Reading a nanobody interface on YwnH, side chain by side chain

The surface this nanobody covers on YwnH, a bacterial phosphinothricin acetyltransferase, takes in a short helix, the loop that follows it, and a neighboring strand and loop with both charged and aromatic side chains.

Target sequence: MSSVVSIRHANRDELAAIVDIYNQSIPKRMATADVEPVSVSSRQAWFDSHHERRPLWVAVKENRVLGWCSLRDFYGRPAYDITAEVAVYIDRDWHGFGVAQYLLRHAINKAPSLGIQTLVAFVFAHNLPSIGLFQKNQFQVWGELPQLARLDKRYVDLTILGLPLNEHRANI

Starting nanobody: QVQLQESGGGLVQAGGSLRLSCAASGNSLLIYYMGWYRQAPGKEREFVAGISYSVIIIADSVKGRFTISRDNAKNTVYLQMNSLKPEDTAVYYCAAVGGNDHEDYWGQGTQVTVSS

Predicted structure:
Amino acid sequence: MSSVVSIRHANRDELAAIVDIYNQSIPKRMATADVEPVSVSSRQAWFDSHHERRPLWVAVKENRVLGWCSLRDFYGRPAYDITAEVAVYIDRDWHGFGVAQYLLRHAINKAPSLGIQTLVAFVFAHNLPSIGLFQKNQFQVWGELPQLARLDKRYVDLTILGLPLNEHRANI
Amino acid sequence: QVQLQESGGGLVQAGGSLRLSCAASGNSLLIYYMGWYRQAPGKEREFVAGISYSVIIIADSVKGRFTISRDNAKNTVYLQMNSLKPEDTAVYYCAAVGGNDHEDYWGQGTQVTVSS
């Protein structure tokens, strides 16, 4: 049964499933600043922005995408290329089955070989399940930014979670 | 919001060259990826070339003929198209990805027509 769920790089043919999973998170106002569903066509460039050092992985069972994990540029400047932002989204039918943990552990294990020395996550402070997932995987709260976003008629705080991936960082 | 303005399209003879430009303007955005796409009549929009600060990706169909570059000071991306062929005829679209929501932004497109 260890071969029931696998992780691999996303194929372009899976973008519709990836977008569907993302859109499932919007009504809850917990995970994303988007308030309306996004289209597949509006995410083509986002998909193409991923590459071998900033991967987009899918968790798959029997040809079905259960969830995805994206590593992306933190700030998009060369000095920050040792830092990547991580996001994880899971199909609602597969919440509570450990898929998010599996994807996040995969990203943590792979990131050093991709030249990444730090992972960061940006999570709304009221998204306690997501904060709990990251903290279970040794992410620490590095910042709390009050009332940084407005969703509908509500101000929300943003939590910054960080994970250093190596302990030794010598100058030069 | 980010606004993208393409320029440099037009009519050119086969074997010729064109340089497309896409300038990004607008508020509050850290654009980390810009790319070029094209759509010929009756076909789906296809990827041509993309650039981020760390990576350039060129579609196989145009490798060796097209190159992409970026001027960060002007927040502008360029597509240099050499050895143009009639099958390169299409509307060329610029796209960008950025911000905390990692949204796509798309230009209105510029026509490139390559005559025999």

Every structure here is computed, as is every call on whether binding rises, falls or holds, so nothing is measured. Residues are numbered straight along each chain, not by an antibody scheme. Substitutions are always in the binder, and each design is compared with the working design, meaning the best so far.

1. If I had to sum up the prediction for Tyr33→Met + Ser54→Gly + Glu103→His, it'd be "much worse". The binder no longer docks convincingly, so there are no new contacts to read. Its CDR1 Tyr33 normally lies against target Ala45, Asp48 and Ser49, while Ser54 only grazes the target and Glu103 sits near the like-charged target Asp34. I suspect the lost ring, since flexible methionine lacks its flat face.

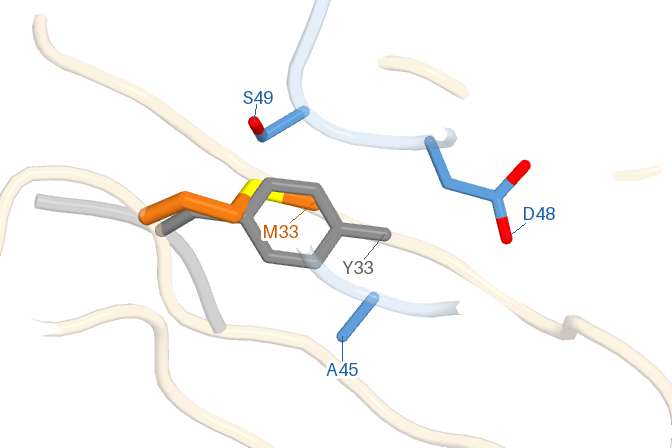
Tyr33→Met beside target Ala45, Asp48 and Ser49, with the old side chain gray, the new one orange and target residues blue. Here and below, any dashes link polar atoms that lie close in one sampled model; the text counts only contacts that most of the models share.

2. Taken together, His102→Gln + Glu103→Trp + Asp104→Val appear to disfavor binding in the model. In CDR3, His102 hydrogen bonds to target Arg72 and Glu85, and Asp104 to the backbone of target Arg43 through Trp46. Gln102 trades its bonds for a backbone link to Arg43, Trp103 hardly reaches the target, and Val104 just rests on Trp46. New contacts from binder Trp106 apparently don't cover the losses.

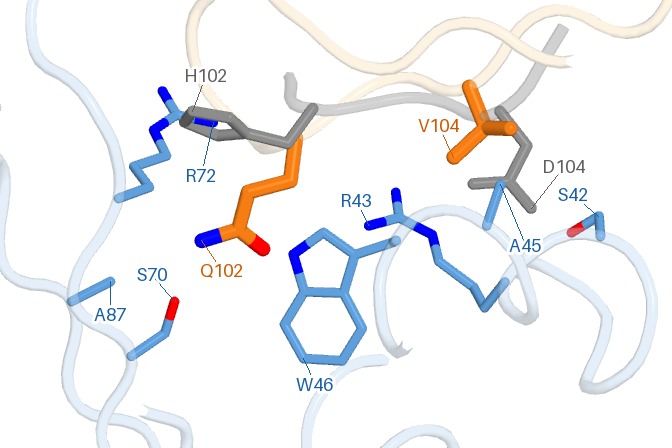
Asp104→Val and His102→Gln near target Ser42, Arg43, Trp46 and Arg72.

3. Introducing His102→Tyr + Asp104→Gly lowers predicted affinity. Tyr102 settles against target Tyr22, Arg43, Trp46 and Arg72, but Gly104 keeps only a main-chain bond to target Ser42. Asp104 sits at the start of a target helix, where exposed backbone NH groups suit a carboxylate, and glycine has no side chain to offer them.

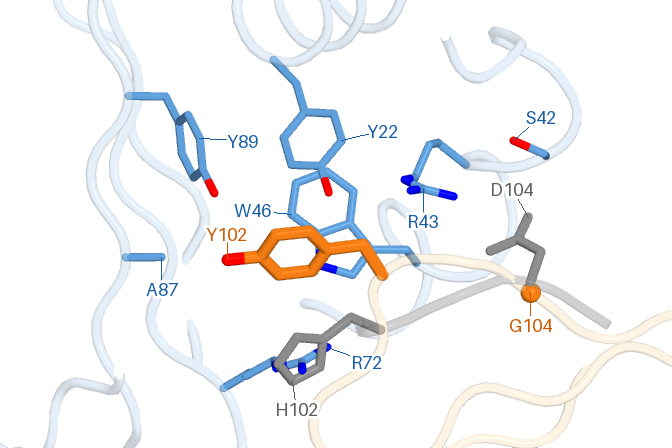
His102→Tyr and Asp104→Gly near target Tyr22, Ser42, Arg43 and Trp46.

4. In a word, the prediction for Ser52→Thr + Asn100→Arg + His102→Tyr is "better", and this becomes the working design. Asn100 has no stable partner, whereas Arg100 forms a salt bridge with target Glu85 and leans on Phe122. Tyr102 packs as in design 3, while Thr52 in CDR2 makes no lasting contact. Asp104 is intact this time, which suggests its removal hurt design 3, though I can't divide the credit here.

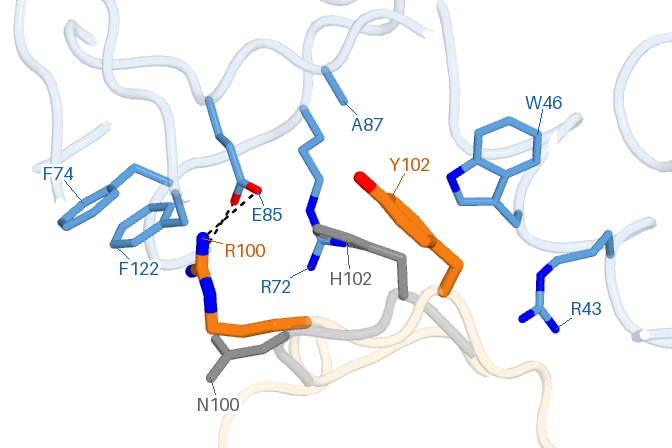
His102→Tyr and Asn100→Arg among target Trp46, Arg72, Glu85 and Phe122.

5. As a pair, Tyr33→Glu + Ser54→Asn appear to disfavor binding strongly, with no reliable complex predicted. Glu33 would give up the ring's packing and put a negative charge beside target Asp48. That seems a likelier cause than changing the peripheral Ser54.

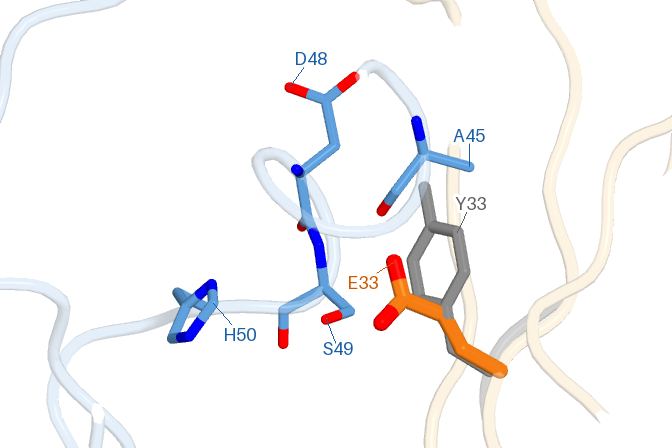
Tyr33→Glu laid onto the earlier design's pose, beside target Ala45, Asp48 and Ser49.

6. Introducing Tyr32→His + Asp104→Phe sharply lowers predicted affinity. No dependable pose emerges. In the working design, Tyr32 of CDR1 rests on target Arg72 and Asp104 caps the helix. Phenylalanine is bulky and cannot accept those backbone hydrogen bonds, which may be the main problem.

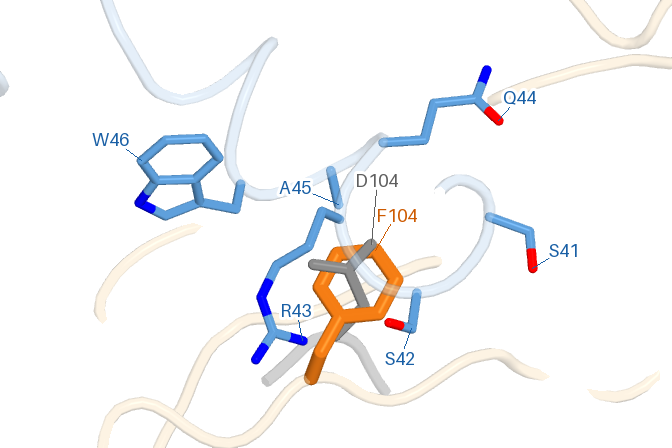
Asp104→Phe laid onto the earlier design's pose, next to target Ser41 through Trp46.

7. My summary of the prediction for Leu30→Val + Tyr32→Phe + Asp104→Lys is "far worse". Again the model cannot place the binder with confidence. The first two substitutions are mild changes to residues touching target Tyr75 and Arg72. Lys104, however, would bring a positive charge to the partially positive end of a helix, close to target Arg43.

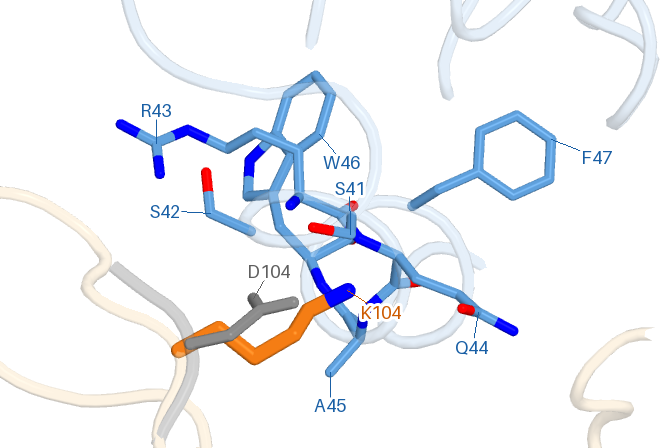
Asp104→Lys laid onto the earlier design's pose, next to target Ser41 through Phe47.

8. Taken together, Tyr32→Phe + Ser54→Pro + Asp104→Ser appear to weaken modelled binding. Ser104 bonds to the backbone of target Ser42 but loses the rest of the cap, so small and polar seems insufficient. Phe32 leaves target Arg72 and only brushes Asp73 and Gly76. Pro54 has no steady partner, and its binder neighbor Tyr53 comes off target Gly76 and Arg77.

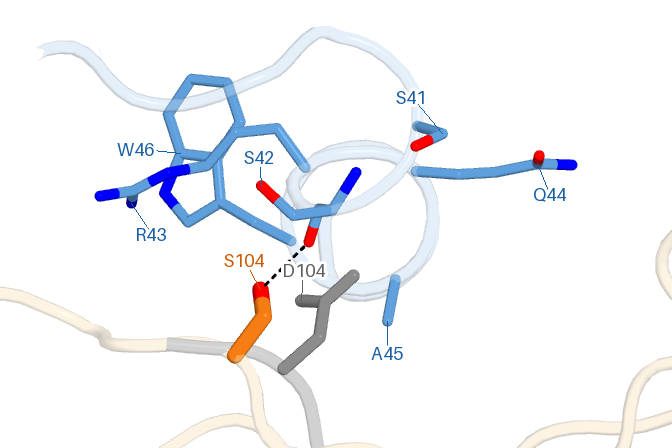
Asp104→Ser beside target Ser41 through Trp46.

9. Introducing Tyr53→Asp + Arg100→Tyr cuts predicted affinity drastically. The docking becomes uncertain. Asp53 removes a CDR2 ring from target Gly76 and Arg77 and may bring a negative charge near target Asp81, while Tyr100 cannot form a salt bridge with target Glu85. Either could be responsible.

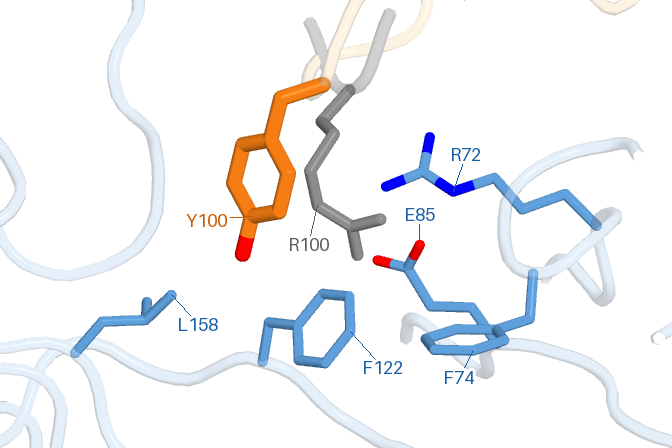
Arg100→Tyr near target Arg72, Glu85 and Phe122.

10. For Val97→Leu + Asp104→Trp, I'd sum up the prediction as "much worse". No trustworthy pose comes out. Val97 in CDR3 fits against target Ala45 and Trp46, right beside the helix cap. Enlarging both residues may crowd that spot, although losing the aspartate could be enough by itself.

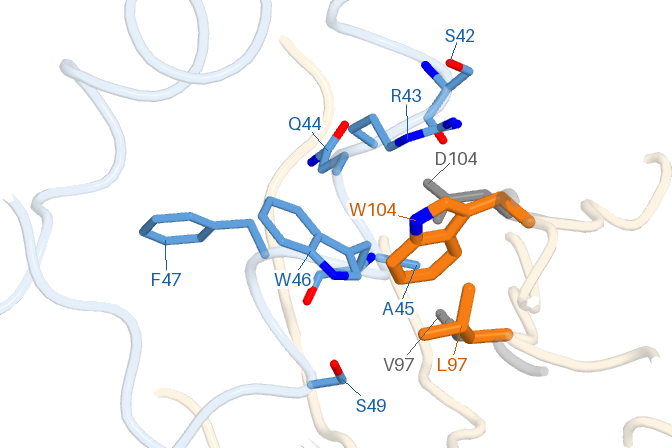
Asp104→Trp and Val97→Leu laid onto the earlier design's pose, near target Ser42, Ala45 and Trp46.

11. As a pair, Ile57→Lys + Gly99→Tyr appear to favor binding in the model, and both are carried forward. Ile57 in CDR2 only skims the target, but Lys57 hydrogen bonds to the backbone of target Asp48 and His50, where carbonyls would suit its amine. Gly99 offers just a main-chain bond to target Arg72, whereas Tyr99 lies along target Asp73 through Gly76 and bonds to the Gly76 backbone. Binder residues 98 and 101 now hold Arg72 through their backbones. Both substitutions plausibly help.

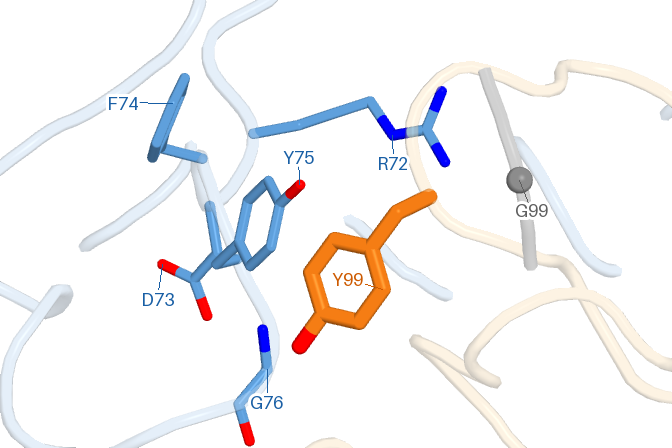
Gly99→Tyr alongside target Arg72 through Gly76.

12. Introducing Tyr33→Arg + Tyr53→Leu lowers predicted affinity by a wide margin. Arg33 still reaches target Asp48 and Ser49, even bonding to the Asp48 backbone, but it leaves Ala45, and the binder's framework Tyr37 stops packing on Asp48. Leu53 keeps target Gly76 but drops Arg77 and Pro78. A positive charge near Asp48 looks attractive on paper, yet ring packing may matter more at position 33.

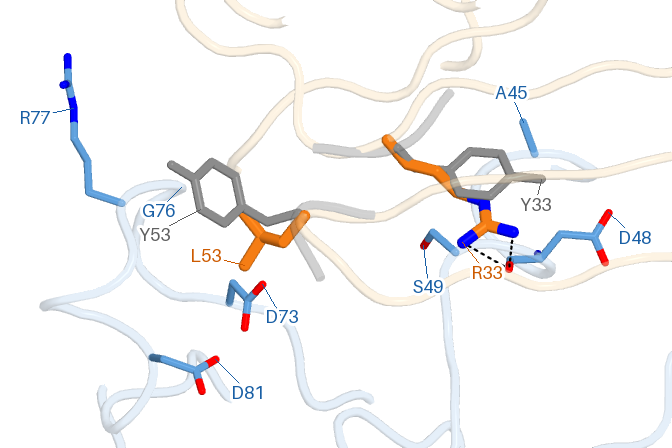
Tyr33→Arg and Tyr53→Leu near target Ala45, Asp48, Ser49 and Gly76.

13. The short version for Tyr33→Ile + Tyr102→Val + Glu103→Gln is "far worse", as predicted. The model finds no convincing complex. Branched aliphatics replace the ring on the target helix and the ring against target Tyr22, Arg43 and Trp46. Gln103 also cannot keep the salt bridge that Glu103 now makes with target Arg43, so there are too many losses to single one out.

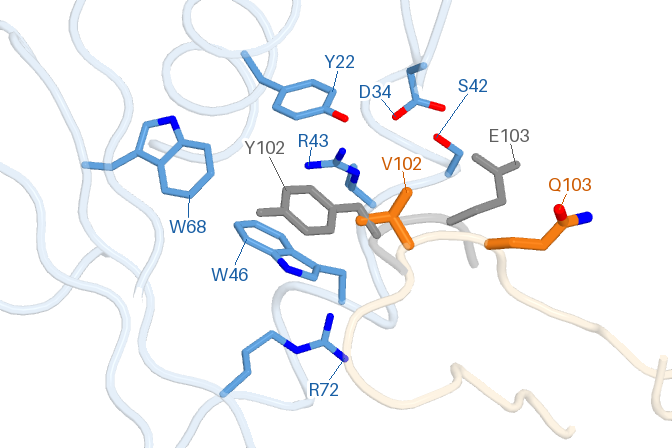
Tyr102→Val and Glu103→Gln near target Tyr22, Arg43 and Trp46.

14. Taken on its own, Leu30→Lys appears to be binding-neutral in the model, so the working design keeps its leucine. Leu30 in CDR1 packs against target Tyr75, while Lys30 only grazes it. That contact seems to contribute little.

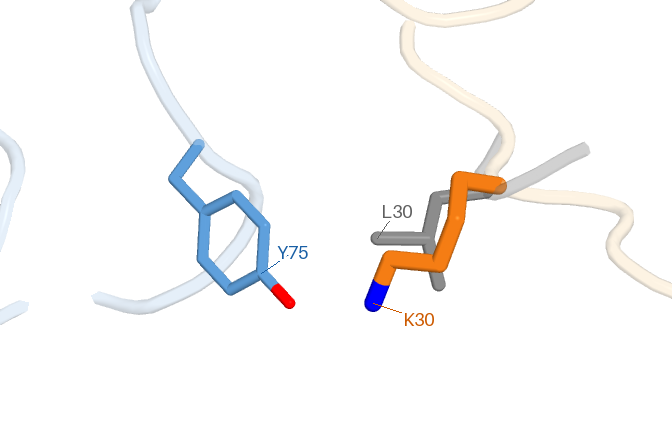
Leu30→Lys beside target Tyr75.

15. Introducing Gly98→Leu raises predicted affinity, and it joins the working design. The contacts don't explain this, since either residue makes the same backbone bond to target Arg72. Leucine allows fewer backbone conformations than glycine and might steady CDR3, but that is a guess.

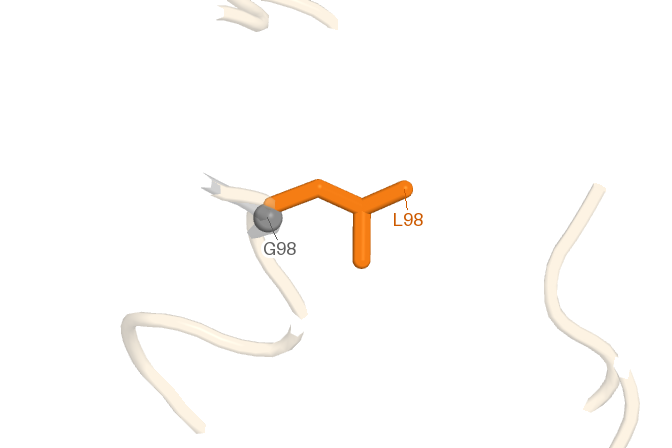
Gly98→Leu, with no target residue close enough to be drawn.

16. If I had to sum up the prediction for Tyr32→Asn + Tyr53→Arg in a word, it'd be "better", and both are kept. Tyr53 at this point touches only target Pro78. Arg53 retains that contact, bonds to the backbone of target Gly76 and forms a salt bridge with target Asp81. Asn32 largely gives up the tyrosine's hold on target Ser49, Arg72 and Asp73, and binder Tyr99 and Arg100 lose bonds to the target backbone. Arg53 is therefore the likelier source of the gain, though it isn't tested alone.

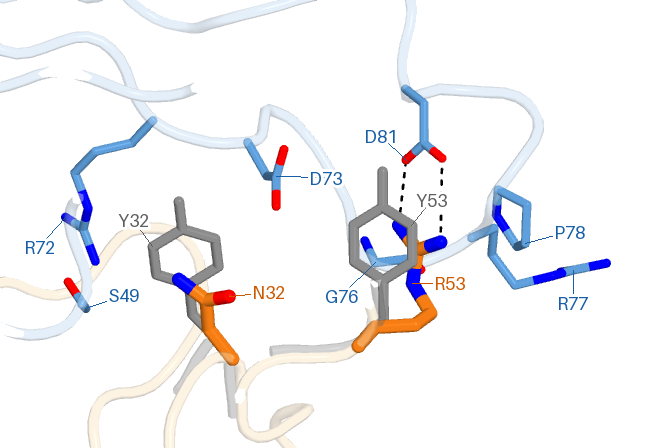
Tyr53→Arg and Tyr32→Asn near target Asp73, Gly76, Pro78 and Asp81.

17. Taken together, Arg53→Phe + Ser54→Ile + Val55→Thr appear to reduce modelled binding. Phe53 covers target Gly76 through Pro78 but has neither the salt bridge nor the hydrogen bond. Ile54 adds packing on the target's His51, Arg53 and Arg54, and Thr55 touches His51 just as valine does. Extra nonpolar contact doesn't seem to replace the charge pair.

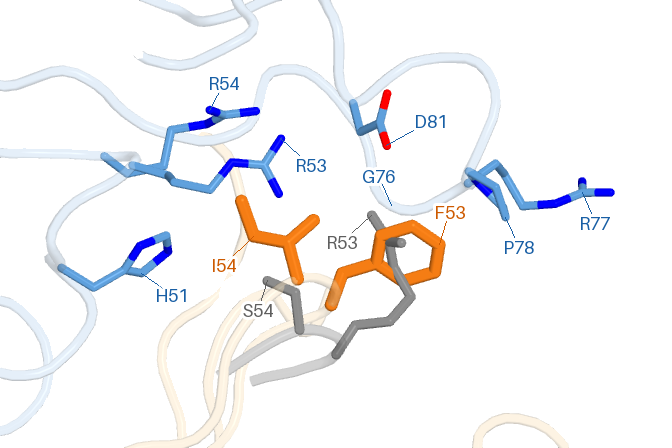
Binder Arg53→Phe and Ser54→Ile near the target's His51, Arg53, Pro78 and Asp81.

18. Introducing Arg53→Thr + Asp104→Leu lowers predicted affinity severely. Thr53 loses steady contact with the target, presumably being too short. Leu104 touches target Ser42 and Ala45 but makes no hydrogen bonds to the helix, and binder Val97 slips off target Trp46. Both polar anchors go at once.

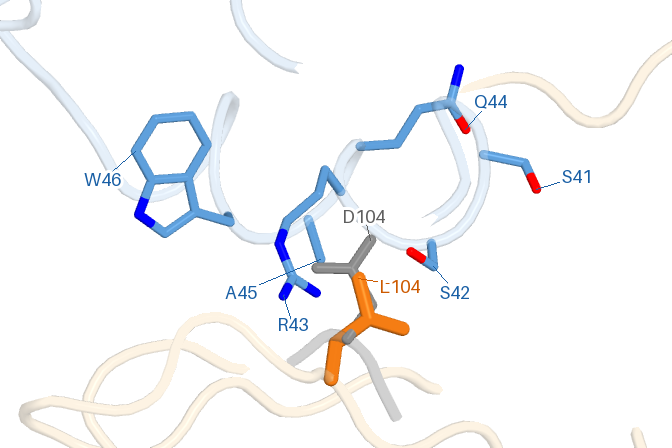
Asp104→Leu beside target Ser41 through Trp46.

The best overall is design 16, predicted to bind far better than the start and with a confidently modelled interface. It carries Tyr32→Asn + Ser52→Thr + Tyr53→Arg + Ile57→Lys + Gly98→Leu + Gly99→Tyr + Asn100→Arg + His102→Tyr.

Final nanobody: QVQLQESGGGLVQAGGSLRLSCAASGNSLLINYMGWYRQAPGKEREFVAGITRSVIKIADSVKGRFTISRDNAKNTVYLQMNSLKPEDTAVYYCAAVLYRDYEDYWGQGTQVTVSS

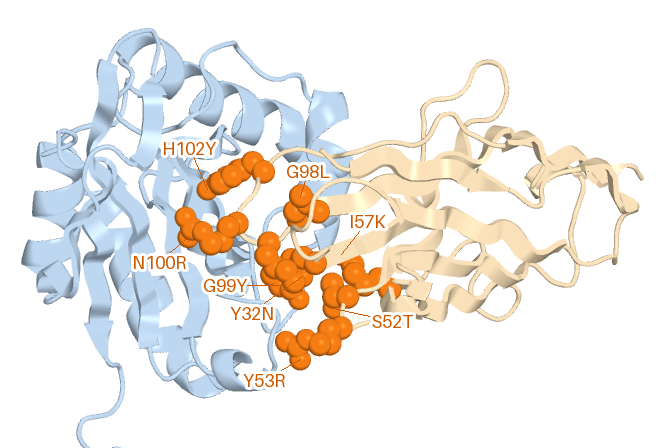
The whole final complex, with the target pale blue, the binder pale orange and side chains that differ from the start as orange spheres.

So what does YwnH want from a binder? On its helix, the predictions favor aspartate at binder position 104 to cap the backbone and tyrosine at 33 to lie across target Ala45, Asp48 and Ser49. Every design replacing either fares worse, although always alongside other substitutions. Binder Tyr37, Phe47 and Val97 complete that patch.

Around it, the predictions favor tyrosine at 102 against target Tyr22, Arg43 and Trp46, tyrosine at 99 along the loop around target Tyr75, and leucine over glycine at 98. They also favor long, positive side chains: Arg53 for target Asp81, Lys57 for the backbone of target Asp48 and His50, and Arg100, which ends up on target Phe122 without its earlier Glu85 salt bridge. Positions 30 and 32 look more forgiving. The things to avoid are giving up the carboxylate at 104, removing the ring at 33 or 102, and putting a short or acidic side chain at 53.